Antibody substitutions against a Hint domain protein

The target is a Hedgehog/Intein (Hint) domain-containing protein from Paracoccaceae, possibly just one domain of it. The binding site is mostly strands and loops, with both charged and nonpolar side chains.

The target's sequence is: MTRSIHDSLLTRNTTCSSSIGATTLPIGTIIYTLDGALPVEYLSPGDRIVTRAGVKKLRGVLTNRSGFQLSFDRPEVFYADGAEIRAI

The starting antibody Fv is: VH: EVQLQQSGAELVKPGASVKLSCKASGYSFTDLTMYWVKQRPGQGPEWIGEIYVLNLKIKFNEKFKSKATLTVDKSSSTAYIQLSSLTSEDSAVYYCSSTVWDIETRTLYEYWGQGTTLTVSS VL: DVVMTQTPKFLLVSAGDRVTITCKASQSVDDDLAWYQQKPGQSPKLLIYYASNRYTGVPDRFTGSGYGTDFTFTISAVQAEDLAVYFCQQLDSVPRTFGGGTKLEIK

Folding the sequences together gives this model.
Amino acid sequence: MTRSIHDSLLTRNTTCSSSIGATTLPIGTIIYTLDGALPVEYLSPGDRIVTRAGVKKLRGVLTNRSGFQLSFDRPEVFYADGAEIRAI
Amino acid sequence: EVQLQQSGAELVKPGASVKLSCKASGYSFTDLTMYWVKQRPGQGPEWIGEIYVLNLKIKFNEKFKSKATLTVDKSSSTAYIQLSSLTSEDSAVYYCSSTVWDIETRTLYEYWGQGTTLTVSS
Amino acid sequence: DVVMTQTPKFLLVSAGDRVTITCKASQSVDDDLAWYQQKPGQSPKLLIYYASNRYTGVPDRFTGSGYGTDFTFTISAVQAEDLAVYFCQQLDSVPRTFGGGTKLEIK
Repeated sequence: MTRSIHDSLLTRNTTCSSSIGATTLPIGTIIYTLDGALPVEYLSPGDRIVTRAGVKKLRGVLTNRSGFQLSFDRPEVFYADGAEIRAI
Repeated sequence: EVQLQQSGAELVKPGASVKLSCKASGYSFTDLTMYWVKQRPGQGPEWIGEIYVLNLKIKFNEKFKSKATLTVDKSSSTAYIQLSSLTSEDSAVYYCSSTVWDIETRTLYEYWGQGTTLTVSS
Repeated sequence: DVVMTQTPKFLLVSAGDRVTITCKASQSVDDDLAWYQQKPGQSPKLLIYYASNRYTGVPDRFTGSGYGTDFTFTISAVQAEDLAVYFCQQLDSVPRTFGGGTKLEIK
């Protein structure tokens, strides 16, 4: 269960997700976007993110204790602090 | 489930300002994108702007930039639209809406308030 | 601004008829196109997002298709409760413009 029970629109408790550690981006992580290289905390849904497969729209941002996770229509490889990172 | 409760109808005079509210419940407010839409009688809707509550990032219809101000109060889970220098052209129903992207299922959810009727009359 | 040209503006049909509504964007909006239903006195309801994805709980008689500039919304067999105004919205660029709407009436 998450720290916030009311965070789930679908009443799903997804606190057991193992993806947090592998894809979590700390605050201040620089993401390549069409609007420039921006800290991850400045992003919002609809922003155009540079990925290995071209420019893709950001669909969601999940926050947790460790930072941020980015979500797209499908798994993408984007750039975080200059390194390729897989969004899951 | 997200529920959006909008403030009650307003009757105001030209030249005044009004602040309309949209209270969200049933989900973490900081994860919502809050949209505002204007709809005059017998016409299609008109997008005013949106605010992503997490970082307060605003995207705005330039047509409304001098007319409307979008804010949120995270402590009360409430979004606001303030309309200034009101004219009869501002008479409309104003809707708030919110969207959430469920990362695990990659599913979009969208919710609408009931609308607030604003009447600007001399 | 991206102009969304929606046709037709008005339809009068019989229950069971197939209805087709189109939206044409003045420039590509990729698949960032939504379809809404608005019944009299109610808030809009999302039916289709990303051009072809049916929103949760929406009956399968409602379908959408298209990519780029040309989008189609179809009701395969109209029912009496489908009386409403239907409109598209592009969400690719700011402002997120709406089509002019299609009023659907049932004989």

Residues are numbered sequentially along each chain, not by an antibody scheme, and the binder's are marked VH or VL. The structures, and every verdict on whether binding rises, falls or holds, are computed rather than measured. Each mutant is made from and compared with the baseline, the best design so far.

1. Would you call VH E104H a gain or a loss for binding? Seemingly neither; the prediction is a wash. Neither glutamate nor histidine keeps a steady target contact at this CDR-H3 position, which may be why losing the charge matters little. The baseline stays.

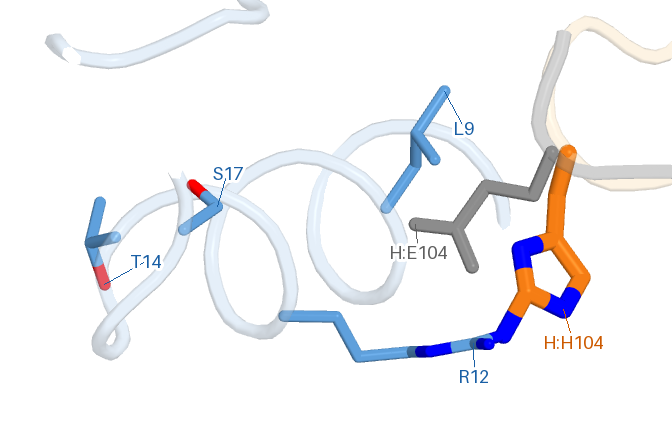
VH E104H is shown with the old side chain in gray, the new one in orange, and target L9, R12, T14 and S17 in blue. Only one of the repeated predictions is pictured each time, with dashes for its possible hydrogen bonds; some don't hold up in repeat predictions, and the text doesn't count them.

2. Is binding lost with VH K57M? Yes, predicted binding declines steeply. This CDR-H2 lysine forms a salt bridge with target D47, and the mutant cannot be placed confidently on the target. Methionine has similar reach but no charge, suggesting that the charge is what counts. Lysine stays.

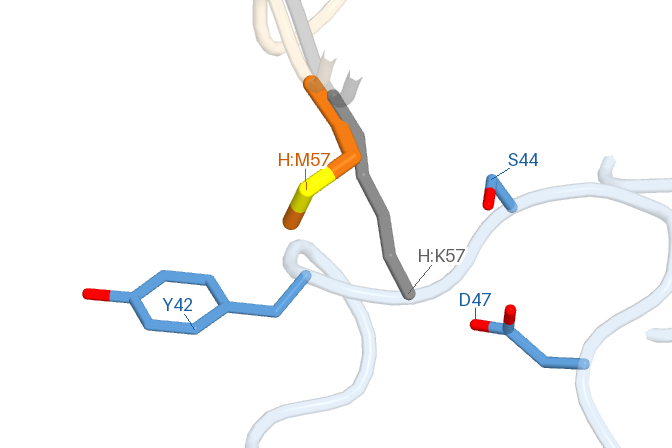
VH K57M is shown with target Y42, S44 and D47.

3. I only have budget for mutants that improve binding. Does VH T105K qualify? It doesn't; predicted binding is flat. Neither residue steadily touches the target from this CDR-H3 position. Elsewhere, VH K57 gains a hydrogen bond to the backbone of target Y42, while VH R106 loses its packing against target R74. Threonine stays.

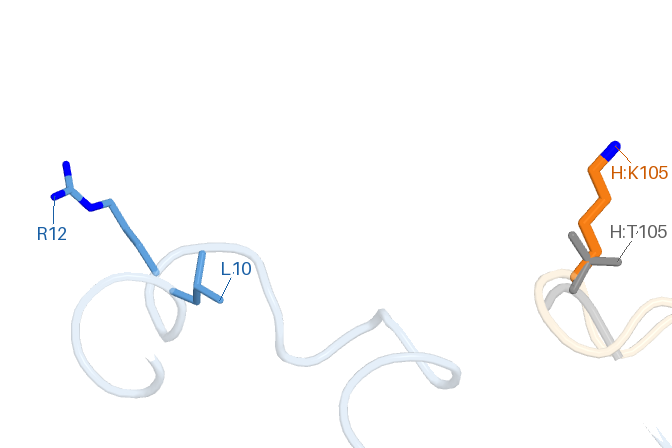
VH T105K is shown with target L10 and R12.

4. True or false: VH W101Y would cost the binder some binding. True, the predicted loss is large. The CDR-H3 tryptophan lies against target R59 and G60 and hydrogen-bonds to target S71. The mutant has no reliable pose, perhaps because tyrosine's smaller ring cannot do both jobs. Tryptophan stays.

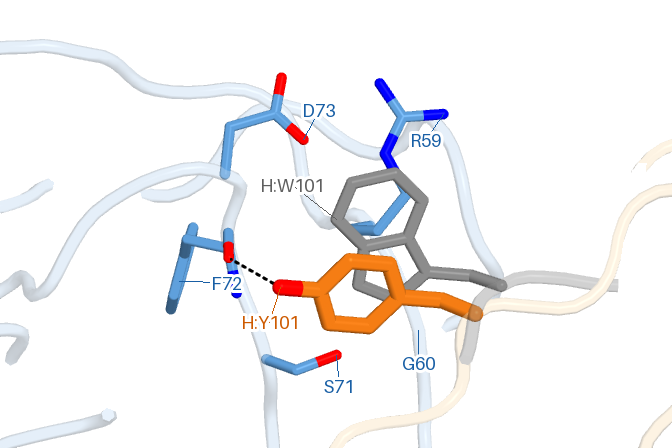
VH W101Y is shown with target R59, G60, S71, F72 and D73.

5. In your view, is VH K59R a gain or a loss? Seemingly a gain, as modelled. The CDR-H2 lysine forms a salt bridge with target D47 and a hydrogen bond to the backbone of target P45. Arginine keeps both and adds a hydrogen bond to target S44, so its broad guanidinium group probably suits this loop better. This mutant becomes the baseline.

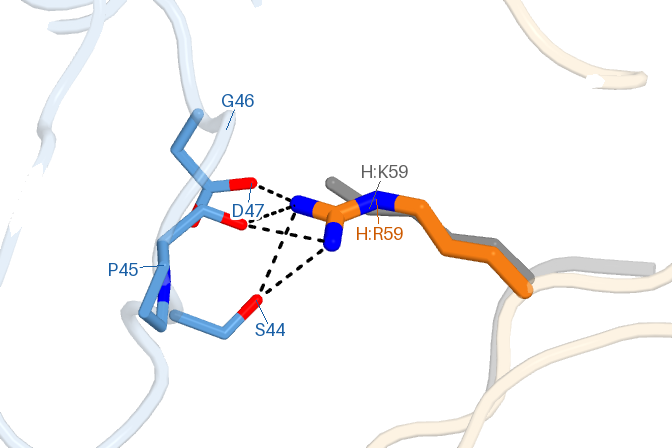
VH K59R is shown with target S44, P45, G46 and D47.

6. Is binding lost with VH V100T and VH I103V together? No, it's predicted to improve. In CDR-H3, VH position 100 has no steady target contact before or after. VH V103 keeps isoleucine's packing against target L62 and S71 and also meets target I88. The shorter side chain may fit more snugly, but neither substitution is tested alone. Both enter the baseline.

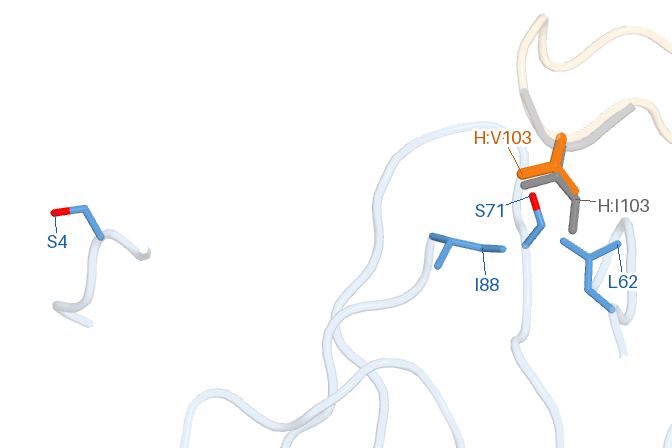
VH I103V is shown with target S4, L62, S71 and I88.

7. If only improvements are worth making, does VL D32G qualify? It doesn't; computed binding drops sharply. The CDR-L1 aspartate forms salt bridges with target K57 and R59. Glycine offers this basic pair no charge and may loosen the loop, and no convincing bound arrangement emerges. Aspartate stays.

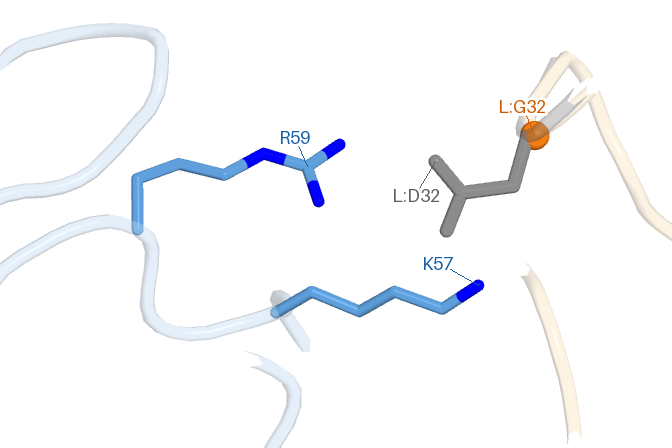
VL D32G is shown with target K57 and R59.

8. True or false: VH Y52I would weaken binding. True, and the expected loss is severe. The CDR-H2 tyrosine rests against target S44 and P45, whereas the mutant's placement is uncertain. Aromatic rings pack well on proline, and branched isoleucine probably cannot supply that flat face. Tyrosine stays.

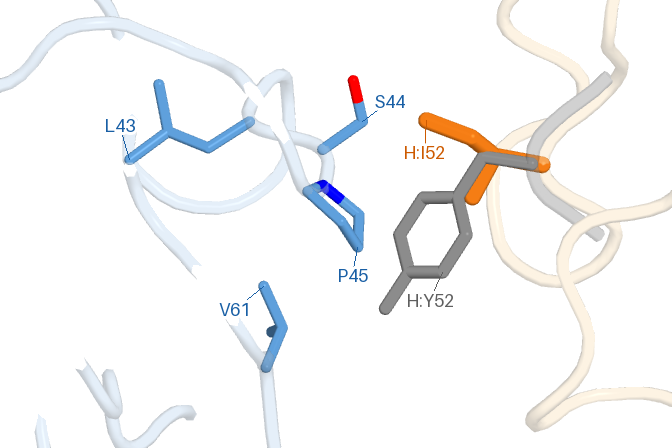
VH Y52I is shown with target L43, S44, P45 and V61.

9. On the present baseline, is VH W101Y a gain or a loss? Seemingly a large loss, by prediction. Here tryptophan packs against target R59, G60 and D73 and hydrogen-bonds to target S71. Tyrosine keeps only the contact with target R59, supporting the idea that this patch needs the indole's breadth and hydrogen bond. The baseline is unchanged.

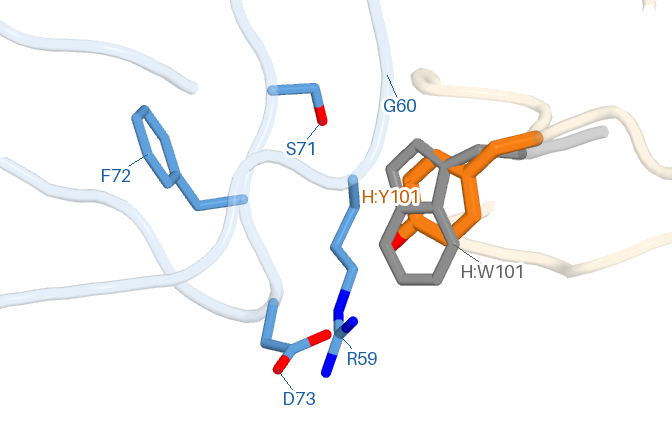
VH W101Y is shown with target R59, G60, S71, F72 and D73.

10. Is binding lost with VH T33R? Yes, modelled binding declines greatly. The CDR-H1 threonine only grazes target P45. Arginine reaches target S44, but VH R59 loses its hydrogen bond to the backbone of target P45. Another bulky cation may crowd a loop that CDR-H2 already holds. Threonine stays.

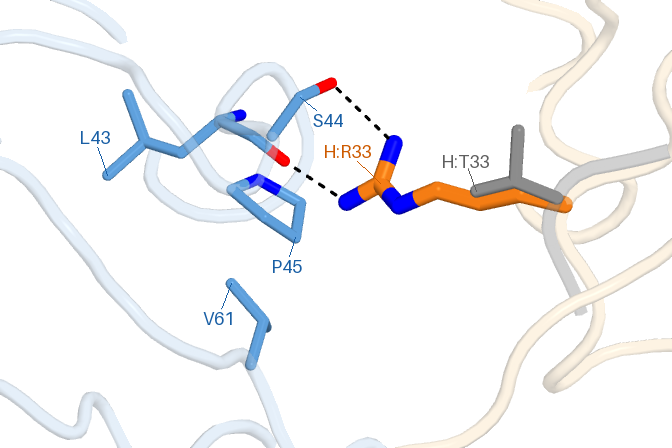
VH T33R is shown with target L43, S44, P45 and V61.

11. My budget covers only better binders. Does VL D32K with VL D92G qualify? It doesn't; predicted binding goes far down. VL D32 pairs with target K57 and R59. VL D92, in CDR-L3, pairs with target R48 and K57, and its backbone hydrogen-bonds to that arginine. The mutant has no dependable pose. Removing both acids and adding a lysine likely spoils the charge match, though each substitution's share is unknown. Neither is kept.

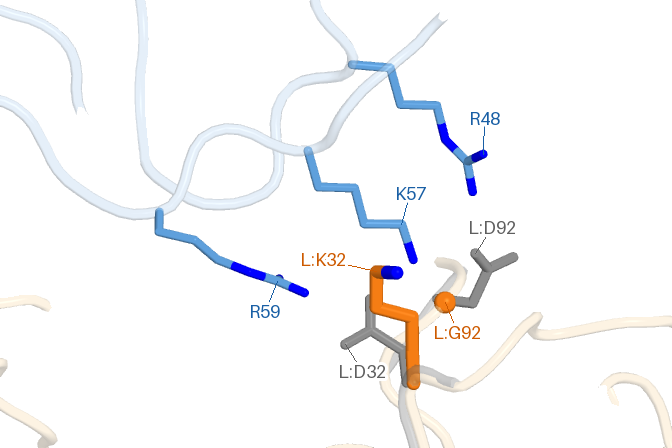
VL D32K and VL D92G are shown with target R48, K57 and R59.

12. True or false: VH N55S would cost some binding. True, much of the predicted binding is lost. The CDR-H2 asparagine hydrogen-bonds to the backbone of target E41 and L43. Serine may be too short to bridge them, and the mutant cannot be positioned with confidence. Asparagine stays.

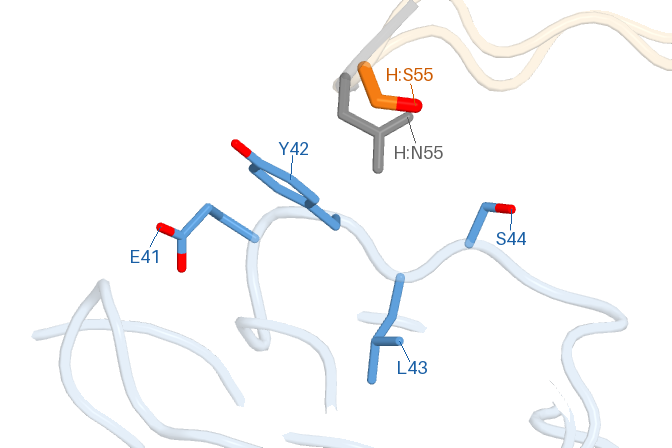
VH N55S is shown with target E41, Y42, L43 and S44.

13. Would you judge VL Y55H a gain or a loss? Seemingly a gain in computed binding. Neither residue at this CDR-L2 position holds a target contact. Elsewhere, VL D31 gains a salt bridge with target R59, and VH W101 stops packing against target D73. The effect may be indirect, but the contacts do not settle its cause. Histidine joins the baseline.

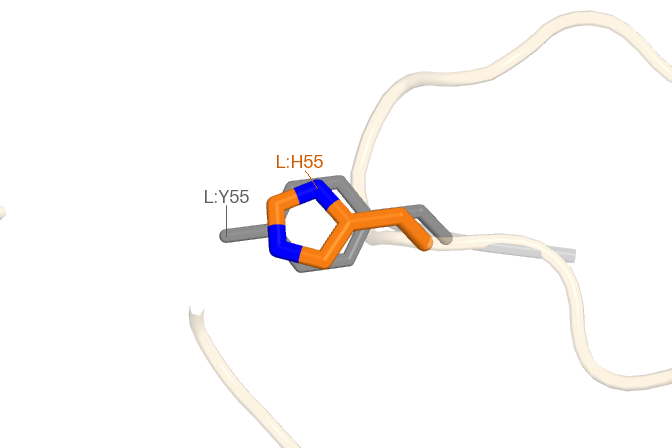
VL Y55H is shown, with no target residue close enough to draw.

14. Is binding lost with VH D31E? No, it's predicted to be preserved. This CDR-H1 substitution lengthens the side chain and keeps its charge, and neither acid engages the target steadily. The baseline stays.

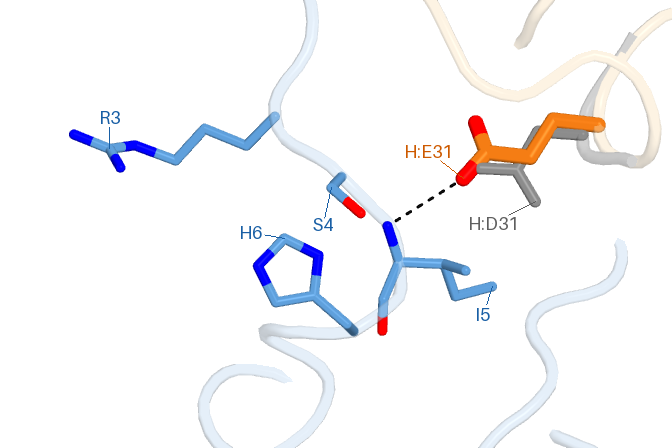
VH D31E is shown with target R3, S4, I5 and H6.

15. I can only afford improvements. Does VH W101L with VH D102Y qualify? It doesn't; expected binding falls a long way. Leucine keeps tryptophan's contact with target R59 but loses target G60 and S71. The new tyrosine meets target T15, where aspartate had no steady partner. The pose shifts: VH V103 trades target L62 and I88 for target R59, and VH R106 loses its bond to the backbone of target F72. Losing the indole is a plausible cause, though not isolated here. Neither substitution is kept.

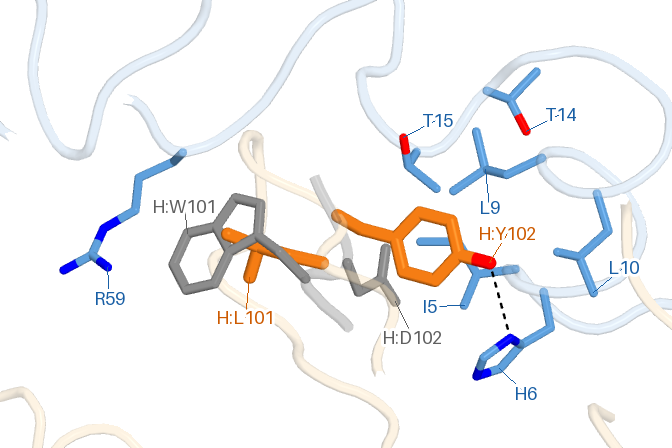
VH W101L and VH D102Y are shown with target residues including L9, L10, T14, T15 and R59.

16. True or false: VH Y52H with VH V103L would reduce binding. True, the modelled loss is large. The tyrosine covers target S44 and P45, and the valine fits against target L62, S71 and I88. The mutant yields no trustworthy pose. The smaller, more polar ring, the bulkier leucine, or both could be responsible. The baseline stands.

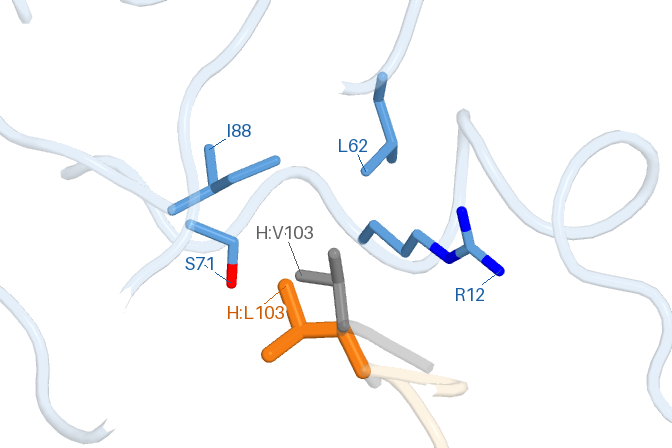
VH V103L is shown with target R12, L62, S71 and I88.

17. Is VH R106H with VH Y109D a gain or a loss? Seemingly neither; predicted binding is about level. The CDR-H3 arginine hydrogen-bonds to the backbone of target F72 and I88 and lies against target R74 and P75. Histidine merely brushes target S71, F72, D73 and I88, while VH position 109 has no steady contact either way. The arginine may be dispensable, unless the other substitution compensates. Neither is carried forward.

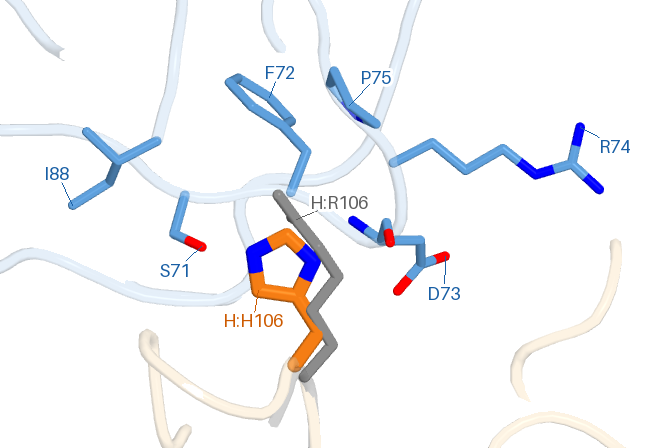
VH R106H is shown with target S71, F72, D73, R74, P75 and I88.

The best design is mutant 13, which carries VH K59R, VH V100T, VH I103V and VL Y55H. It is predicted to bind far better than the starting Fv, with moderate confidence in its modelled interface.

Its sequence is: VH: EVQLQQSGAELVKPGASVKLSCKASGYSFTDLTMYWVKQRPGQGPEWIGEIYVLNLKIRFNEKFKSKATLTVDKSSSTAYIQLSSLTSEDSAVYYCSSTTWDVETRTLYEYWGQGTTLTVSS VL: DVVMTQTPKFLLVSAGDRVTITCKASQSVDDDLAWYQQKPGQSPKLLIYYASNRHTGVPDRFTGSGYGTDFTFTISAVQAEDLAVYFCQQLDSVPRTFGGGTKLEIK

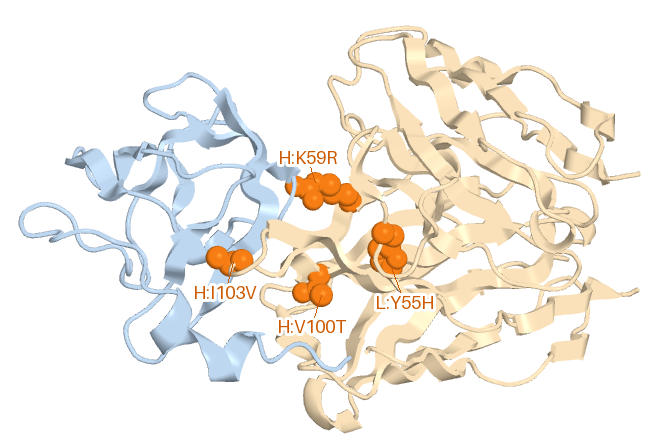
The whole final complex is shown with the target in pale blue, the binder in pale orange, and side chains that differ from the start as orange spheres.

What does this target want from a binder? Along target E41 to D47, the predictions favor a CDR-H2 with tyrosine at VH 52 for packing, asparagine at VH 55 for backbone hydrogen bonds, and positive charges facing target D47: lysine at VH 57 and, preferably, arginine at VH 59. In CDR-H3 they favor tryptophan at VH 101, spanning target R59, G60 and S71, and a compact nonpolar residue at VH 103 against target L62 and I88, although valine's benefit is seen only together with VH T100. Target R48, K57 and R59 call for acids, supplied by VL D32 and D92 and joined in the final model by VL D30 and D31. Histidine is favored at VL 55 despite making no steady contact.

The predictions argue against removing the salt bridges at VH 57 or VL 32, shrinking the aromatics at VH 52 or 101, shortening VH N55, or placing arginine at VH 33. The substitutions tried at VH 31, 104 and 105, and the pair at VH 106 and 109, are tolerated but bring no predicted gain.